# Side-chain swaps in a minibinder for a Pseudomonadota protein

The target is a Pseudomonadota protein annotated as "RNA signal recognition particle". Its site combines hydrophobic side chains on strands and helices with polar and charged residues on helices and loops.

Target sequence: MSFIDGFVLAVPTANKQAFRDQATFAAKVFIEHGALRVIECWGEEVTEGEKTDFLRAVQAKDDETVMFSWIEWPSRAARDAGNDKVANDPRMQPDAKEQRHFDGTRMIYGGFSPLLDVRAT

Starting binder, 75 residues: GSEEIKEEVKRMTSQVKRIMKQIKEKGSEDYWYYQFFLRAYKGSSFYILRELKEAGSPAYEEIKAMIEELLKIIE

Backbone model:
């Protein structure tokens, strides 16, 4: 059964391309270590709710865009092993400069088992 | 078995220690991959405890103590 690492992020809108470049590179590393798919969604129609919403969930500032993202793994075991390998990969270690295009401490994360997984065709 | 699970918890603890050391020494707490890895290790720890408890494993209390030490490092 597949396993999902899910994220909600607040990224400065001006940093869209820098985030995309970093995320594109990181996605390659995740795939090399066993991920099946990496999806990064840039917020287009993220609206305020009465009680809660994506914006409040990540304390999005006026100059930030919400991202909704996930990594799909073939199993929980594959996710555990793959994430450990990515965490040790020299390419995924922080640099003192360019790899901090947003405040990662406001990120929301969860691990999920698909309750339903239906695909077209 | 329980020895494989203990080795897994030891490996996760080693990784958590390394990441927290990097955060402290280099001010990298805002690096989102580190935040992700820490939370994923925490999630895996809770899963291990749930599985051991549901199975009635005699190793539950020992592994729980090991995981409690891991979680304190993240705090």
């Amino acid at each position: 059964m597949s396993f999902i690492d899910g994220f909600v992020l607040a990224v400065p809108t001006a940093n869209k391309q820098a985030f995309r470049d970093q995320a594109t590179f990181a996605a390659k590393v995740f795939i090399e270590h066993g991920a099946l798919r990496v999806i990064e969604c840039w917020g287009e129609e993220v609206t305020e709710g009465e009680k809660t919403d994506f914006l409040r969930a990540v304390q999005a500032k006026d100059d930030e865009t919400v991202m909704f993202s996930w990594i799909e793994w073939p199993s929980r075991a594959a996710r555990d092993a793959g994430n450990d390998k990515v965490a040790n990969d020299p390419r995924m270690q922080p640099d003192a400069k360019e790899q901090r295009h947003f405040d990662g401490t406001r990120m929301i994360y969860g691990g999920f088992s698909p309750l339903l997984d239906v695909r077209a065709t | 078995g329980s020895e494989e699970i203990k080795e897994e918890v030891k490996r996760m603890t080693s990784q958590v220690k390394r990441i927290m050391k990097q955060i402290k020494e280099k001010g990298s707490e805002d690096y989102w991959y580190y935040q992700f890895f820490l939370r994923a290790y925490k999630g895996s720890s809770f899963y291990i405890l749930r599985e051991l408890k549901e199975a009635g494993s005699p190793a539950y209390e020992e592994i729980k103590a090991m995981i409690e030490e891991l979680l304190k490092i993240i705090e």

The binder engages mainly through helix 2 and the preceding loop. All structures and effects on binding are computed, not measured, and may be mistaken. Each step swaps binder residues in the parent, the best design so far, which stays unless a replacement is stated. Target residues are always marked "target".

## Step 1: W32->I/Y41->L

What happens when two helix 2 aromatics become aliphatic?

Result: The modelled interaction gets much weaker. In the parent, W32 lies against target F7, F102 and M107, and Y41 hydrogen-bonds to target D84. The variant has no reliable pose, and this step cannot separate the swaps.

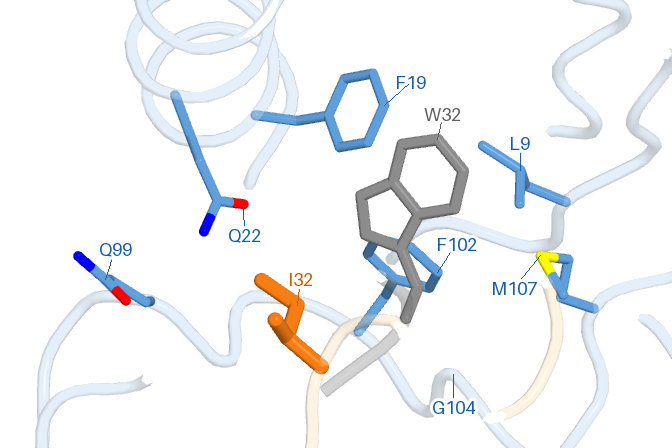
W32->I overlaid on the parent's pose, old side chain gray and new orange, with target residues including L9, F19 and F102 in blue. Only one of the repeated predictions is pictured each time, with dashes for its possible hydrogen bonds; the text follows the consensus of the predictions, so the two can differ.

## Step 2: Q15->L/F36->V

How do leucine in helix 1 and valine in helix 2 fare?

Result: The pair underperforms badly in silico, with no dependable placement. Leucine cannot reproduce Q15's hydrogen bond to target N88, and valine probably underfills F36's space among target F7, F30, I71 and Y109. Either could be responsible.

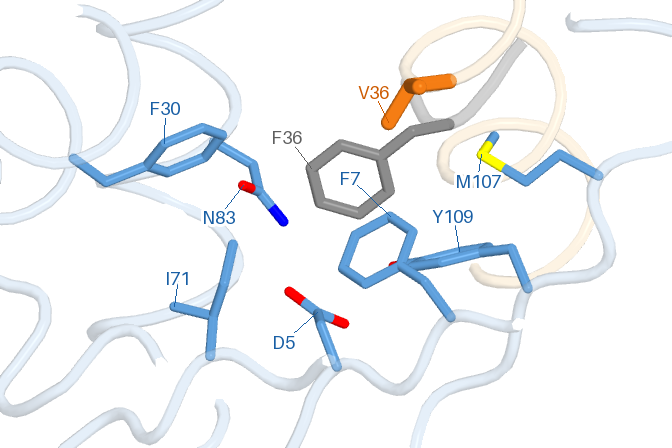
F36->V among target F7, F30, I71 and Y109.

## Step 3: Y47->H

What does a smaller ring do late in helix 2?

Result: The swap is predicted to be neutral. Both rings rest against target R76, which suggests that either suffices.

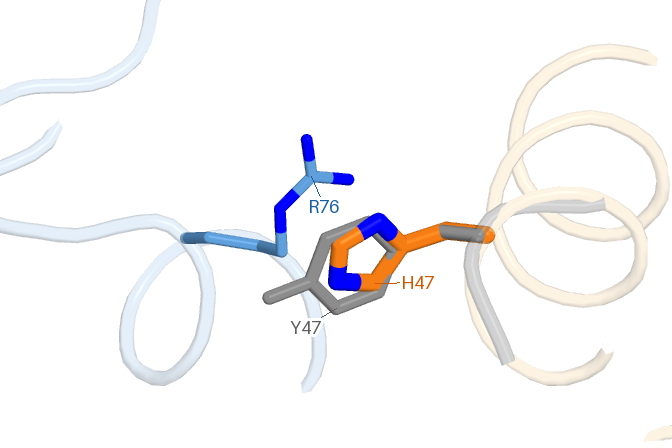
Y47->H beside target R76.

## Step 4: E29->H

Does this loop position's charge matter?

Result: Expected affinity is essentially unchanged. Histidine touches target T105 as glutamate does, so this contact seems not to need a negative charge.

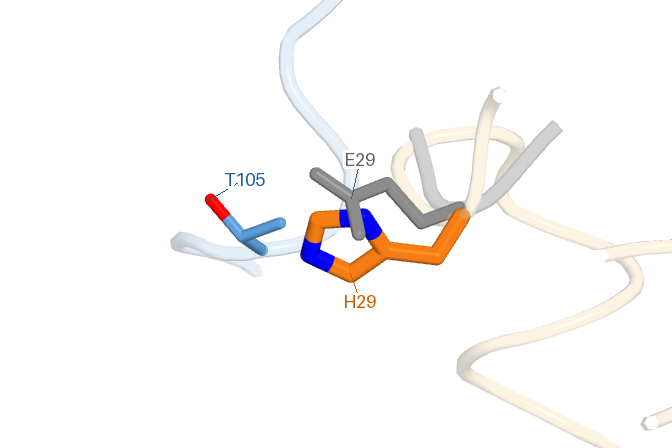
E29->H beside target T105.

## Step 5: Y31->W/Y41->V

What follows from enlarging a loop aromatic and shrinking a helix 2 residue?

Result: Predicted affinity falls sharply, and no trustworthy pose emerges. Both swaps remove a hydroxyl from a hydrogen-bonding residue: Y31 bonds to the backbone of target M92, and Y41 to target D84. Their separate costs are unknown.

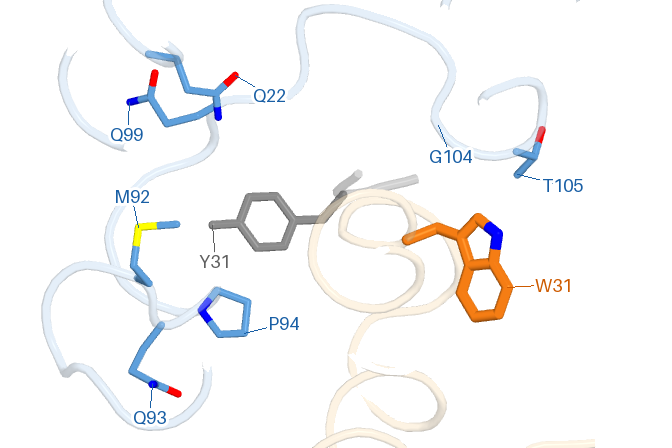
Y31->W near target M92, Q93 and P94.

## Step 6: R39->I

How does a branched hydrophobe compare with arginine in helix 2?

Result: The modelled interaction gets weaker. Isoleucine still meets target Y109 but loses arginine's packing and backbone hydrogen bond with target M107. A long hydrogen-bond donor appears to suit this spot.

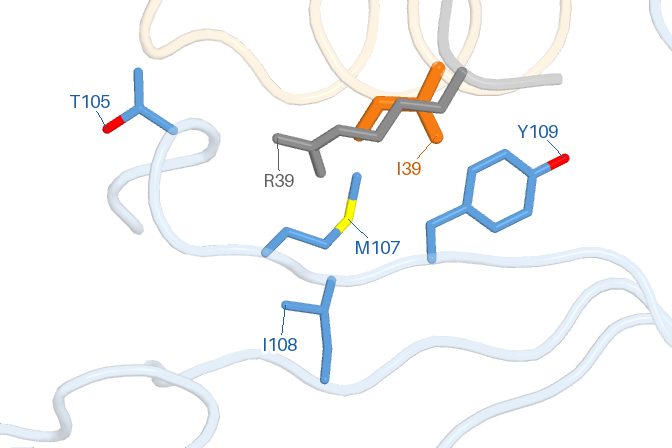
R39->I near target M107 and Y109.

## Step 7: W32->I

What does this helix 2 swap do alone?

Result: It is expected to enhance affinity, and the variant becomes the parent. Isoleucine trades contacts with target F7, F102 and M107 for target L9, F19 and G104, perhaps fitting more easily than the bulky indole. This implicates Y41->L in the loss at step 1.

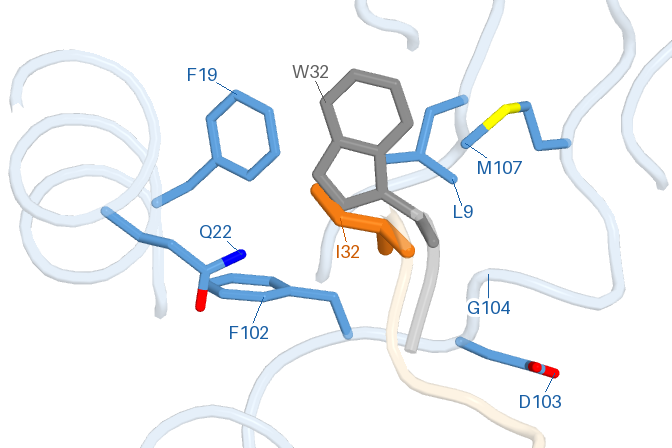
W32->I among target L9, F19, F102 and G104.

## Step 8: G27->N/D30->Y/F37->Y/R39->F

How are two larger loop residues and two new helix 2 rings received?

Result: The set is predicted to be strongly deleterious and yields no reliable pose. Phenylalanine cannot make R39's hydrogen bonds to the backbone of target T105 and M107. Y37 also brings a hydroxyl where F37 meets nonpolar target F30, V86 and A87. No single cause is isolated.

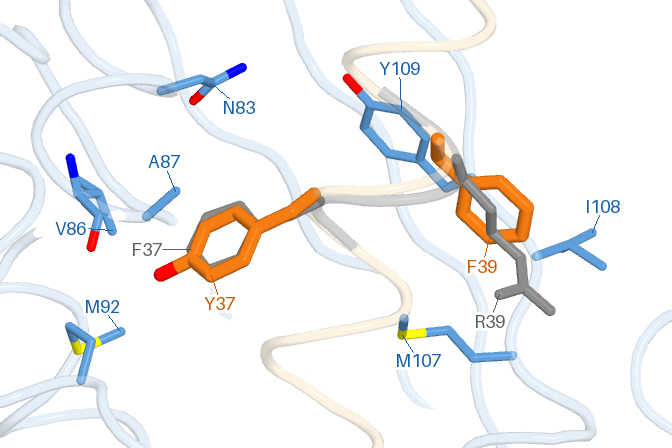
F37->Y/R39->F near target V86, A87, M107 and Y109.

## Step 9: E29->L/Y33->W/F36->Y/Y41->H

What if a loop leucine accompanies three ring exchanges in helix 2?

Result: The variant greatly underperforms in silico and cannot be placed with confidence. Y33 and F36 both contact target F30, where larger rings might crowd, and histidine may not reach target D84. These explanations remain tentative.

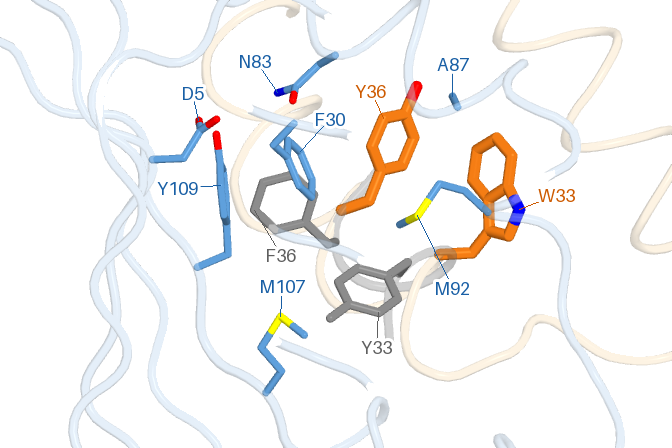
Y33->W/F36->Y overlaid on the parent's pose, near target F30, M92 and Y109.

## Step 10: G1->S/S28->L/I32->V/A65->E

What comes of swaps at the N-terminus, the loop and helices 2 and 3?

Result: Predicted binding holds steady. L28 keeps serine's contact with target P94, while V32 leaves target L9 and F19 for target F102 and M107. Positions 1 and 65 make no lasting target contact.

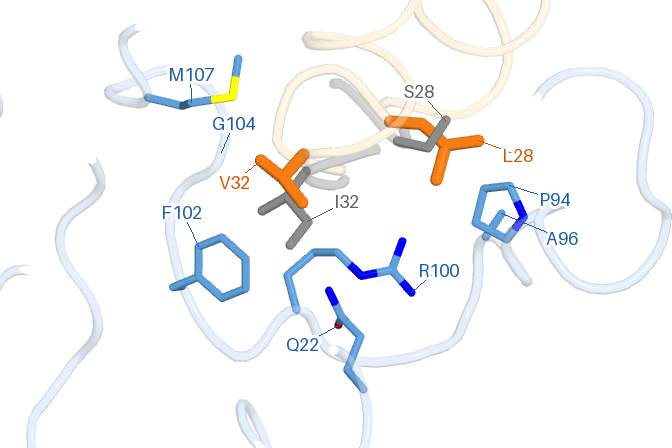
S28->L/I32->V near target P94, F102 and M107.

## Step 11: K26->R/R39->P

What do arginine in helix 1 and proline in helix 2 do?

Result: Together they are expected to reduce affinity greatly. R26 gains a hydrogen bond to the backbone of target P94, but R39's hydrogen bonds vanish, the binder shifts, and D30 loses its backbone bond to target G104. Proline, which lacks an amide hydrogen, may also distort the helix.

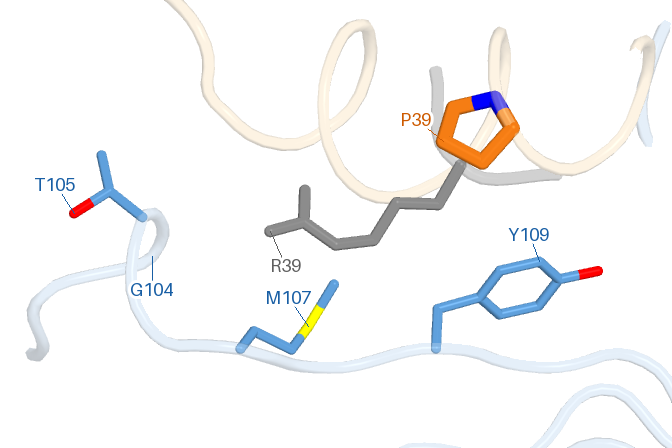
R39->P near target T105, M107 and Y109.

## Step 12: Q15->I/D30->Q

How does a helix 1 hydrophobe combine with an uncharged loop residue?

Result: The modelled interaction gets stronger, and both swaps carry forward. I15 replaces a hydrogen bond to target N88 with packing against target D84, A87 and N88. Q30 keeps the backbone bond to target G104 and adds contact with target R100 and D103. Binder R11 also gains a salt bridge to target D84. Either swap may drive the gain.

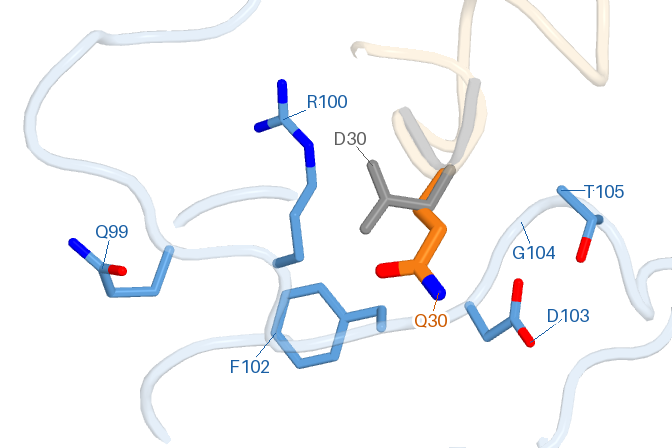
D30->Q near target R100, D103 and G104.

## Step 13: K26->E

What does reversing a charge at the end of helix 1 do?

Result: The reversal is neutral in silico. Lysine only grazes target R100, and glutamate target P94, so charge here probably matters little.

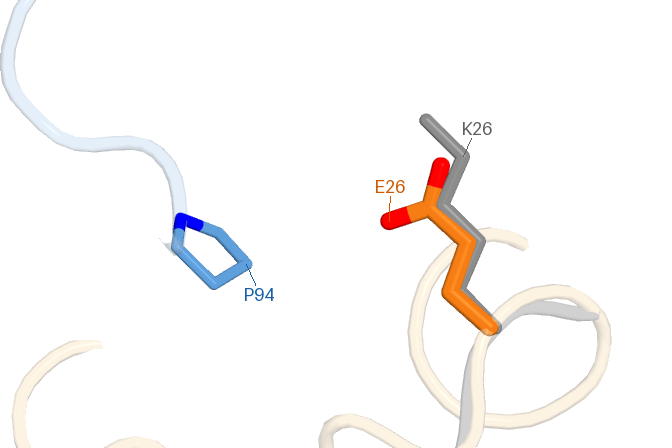
K26->E beside target P94.

## Step 14: E8->Q/Q30->D/I32->V/R39->K

How do modest swaps across helix 1, the loop and helix 2 add up?

Result: Computed affinity stays about level. Q8 turns a like-charge approach to target D80 into a hydrogen bond, and D30 forms a salt bridge with target R100. However, K39 lacks arginine's bonds to the target backbone, and V32 loses touch with target F19, F102 and M107. Gains and losses may cancel.

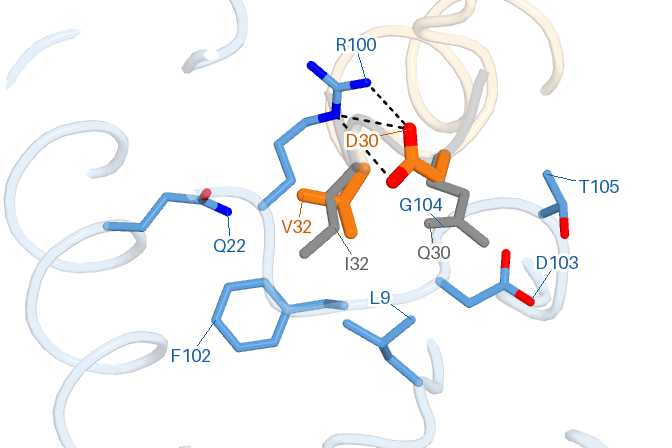
Q30->D/I32->V near target L9, R100 and G104.

## Step 15: R18->K/Q30->Y

What happens with lysine in helix 1 and tyrosine in the loop?

Result: A large drop in affinity is predicted. R18 hydrogen-bonds to target N88 and the backbone of target A87, whereas the shorter lysine merely brushes target N88. Y30 still contacts target R100 and D103 but loses the backbone bond to target G104. Both losses plausibly contribute.

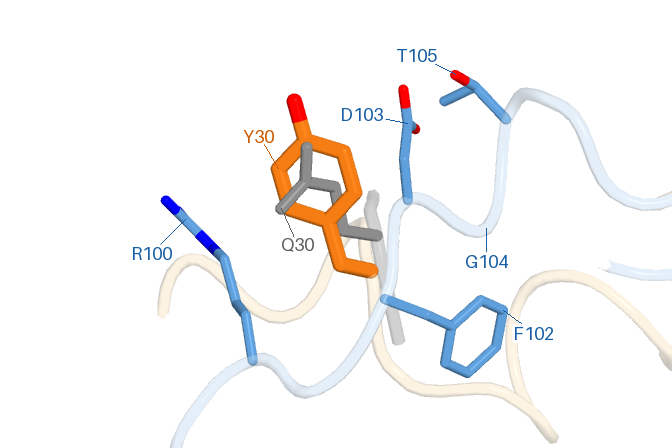
Q30->Y near target R100, D103 and G104.

## Step 16: Y31->S

How does a small polar residue compare with the loop's aromatic ring?

Result: Serine underperforms in silico. It still touches target P94 but gives up packing with target M92 and Q93 and a hydrogen bond to the latter's backbone. It is probably too short to span this target loop.

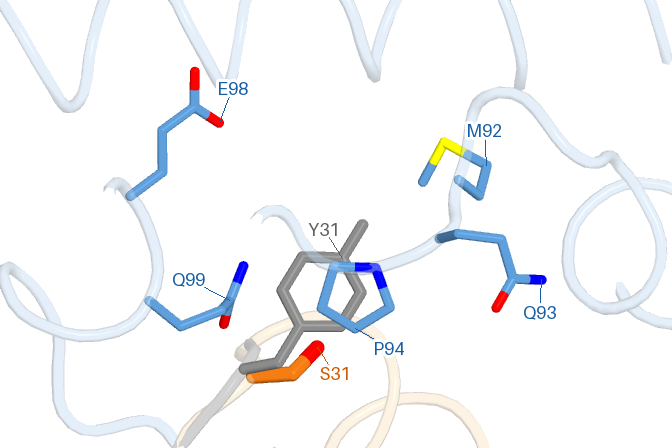
Y31->S near target M92, Q93 and P94.

## Step 17: S28->L/Q30->D/S44->R/I74->Y

What do two loop swaps do alongside larger residues in helices 2 and 3?

Result: The combination is predicted to be beneficial and is kept. Where S44 hardly reaches the target, R44 forms salt bridges with target D80 and D84 and hydrogen-bonds to the former's backbone. L28 and D30 retain contact with target P94 and G104 respectively, and Y74 has no stable target contact. Charge pairing is a likely explanation, though S44->R is never tested alone.

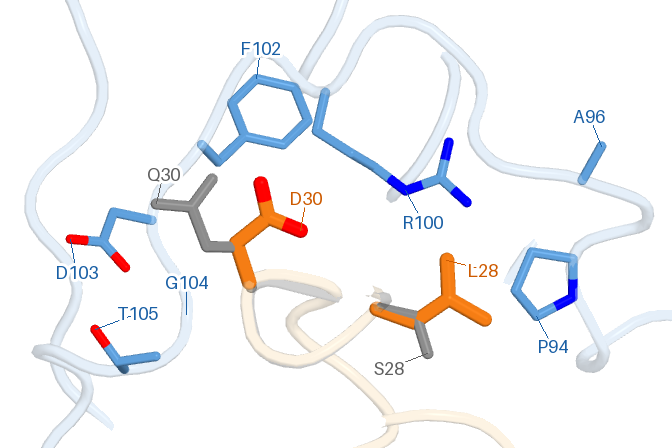
S28->L/Q30->D near target P94, R100 and G104.

## The resulting design

Step 17 gives the best design overall, which far outperforms the start in silico and has a confidently predicted interface. It carries Q15->I/S28->L/W32->I/S44->R/I74->Y, with position 30 back at aspartate.

Final sequence: GSEEIKEEVKRMTSIVKRIMKQIKEKGLEDYIYYQFFLRAYKGRSFYILRELKEAGSPAYEEIKAMIEELLKIYE

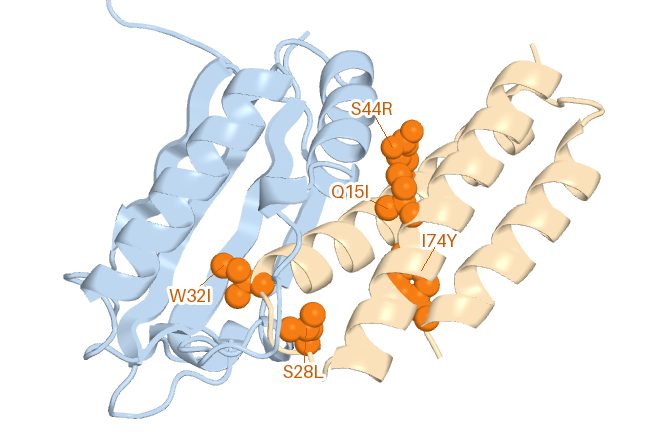
The whole final complex, target pale blue and binder pale orange, with side chains that differ from the start as orange spheres.

## What this target wants from a binder

The predictions favor a hydrophobic face on helix 2, with isoleucine rather than tryptophan at 32, beside target L9, and Y33, F36 and F37 around target F30. Those aromatics change only alongside other swaps, so their individual importance is inferred.

Around this core, the favored designs have long polar side chains: R39 bonding to the backbone of target T105 and M107, Y41 to target D84, and R18 to target A87 and N88. In the loop, they keep Y31 against target P94, and aspartate or glutamine at 30 with its backbone bonded to target G104. Grouped swaps also support I15 against target N88 and R44 facing the acidic target D80 and D84. Positions 26, 29 and 47 appear more tolerant.

The predictions argue against serine at 31, isoleucine at 39 and leucine at 41. Less directly, they also disfavor proline at 39, tyrosine at 30, lysine at 18 and resizing the aromatics at 33, 36 and 37.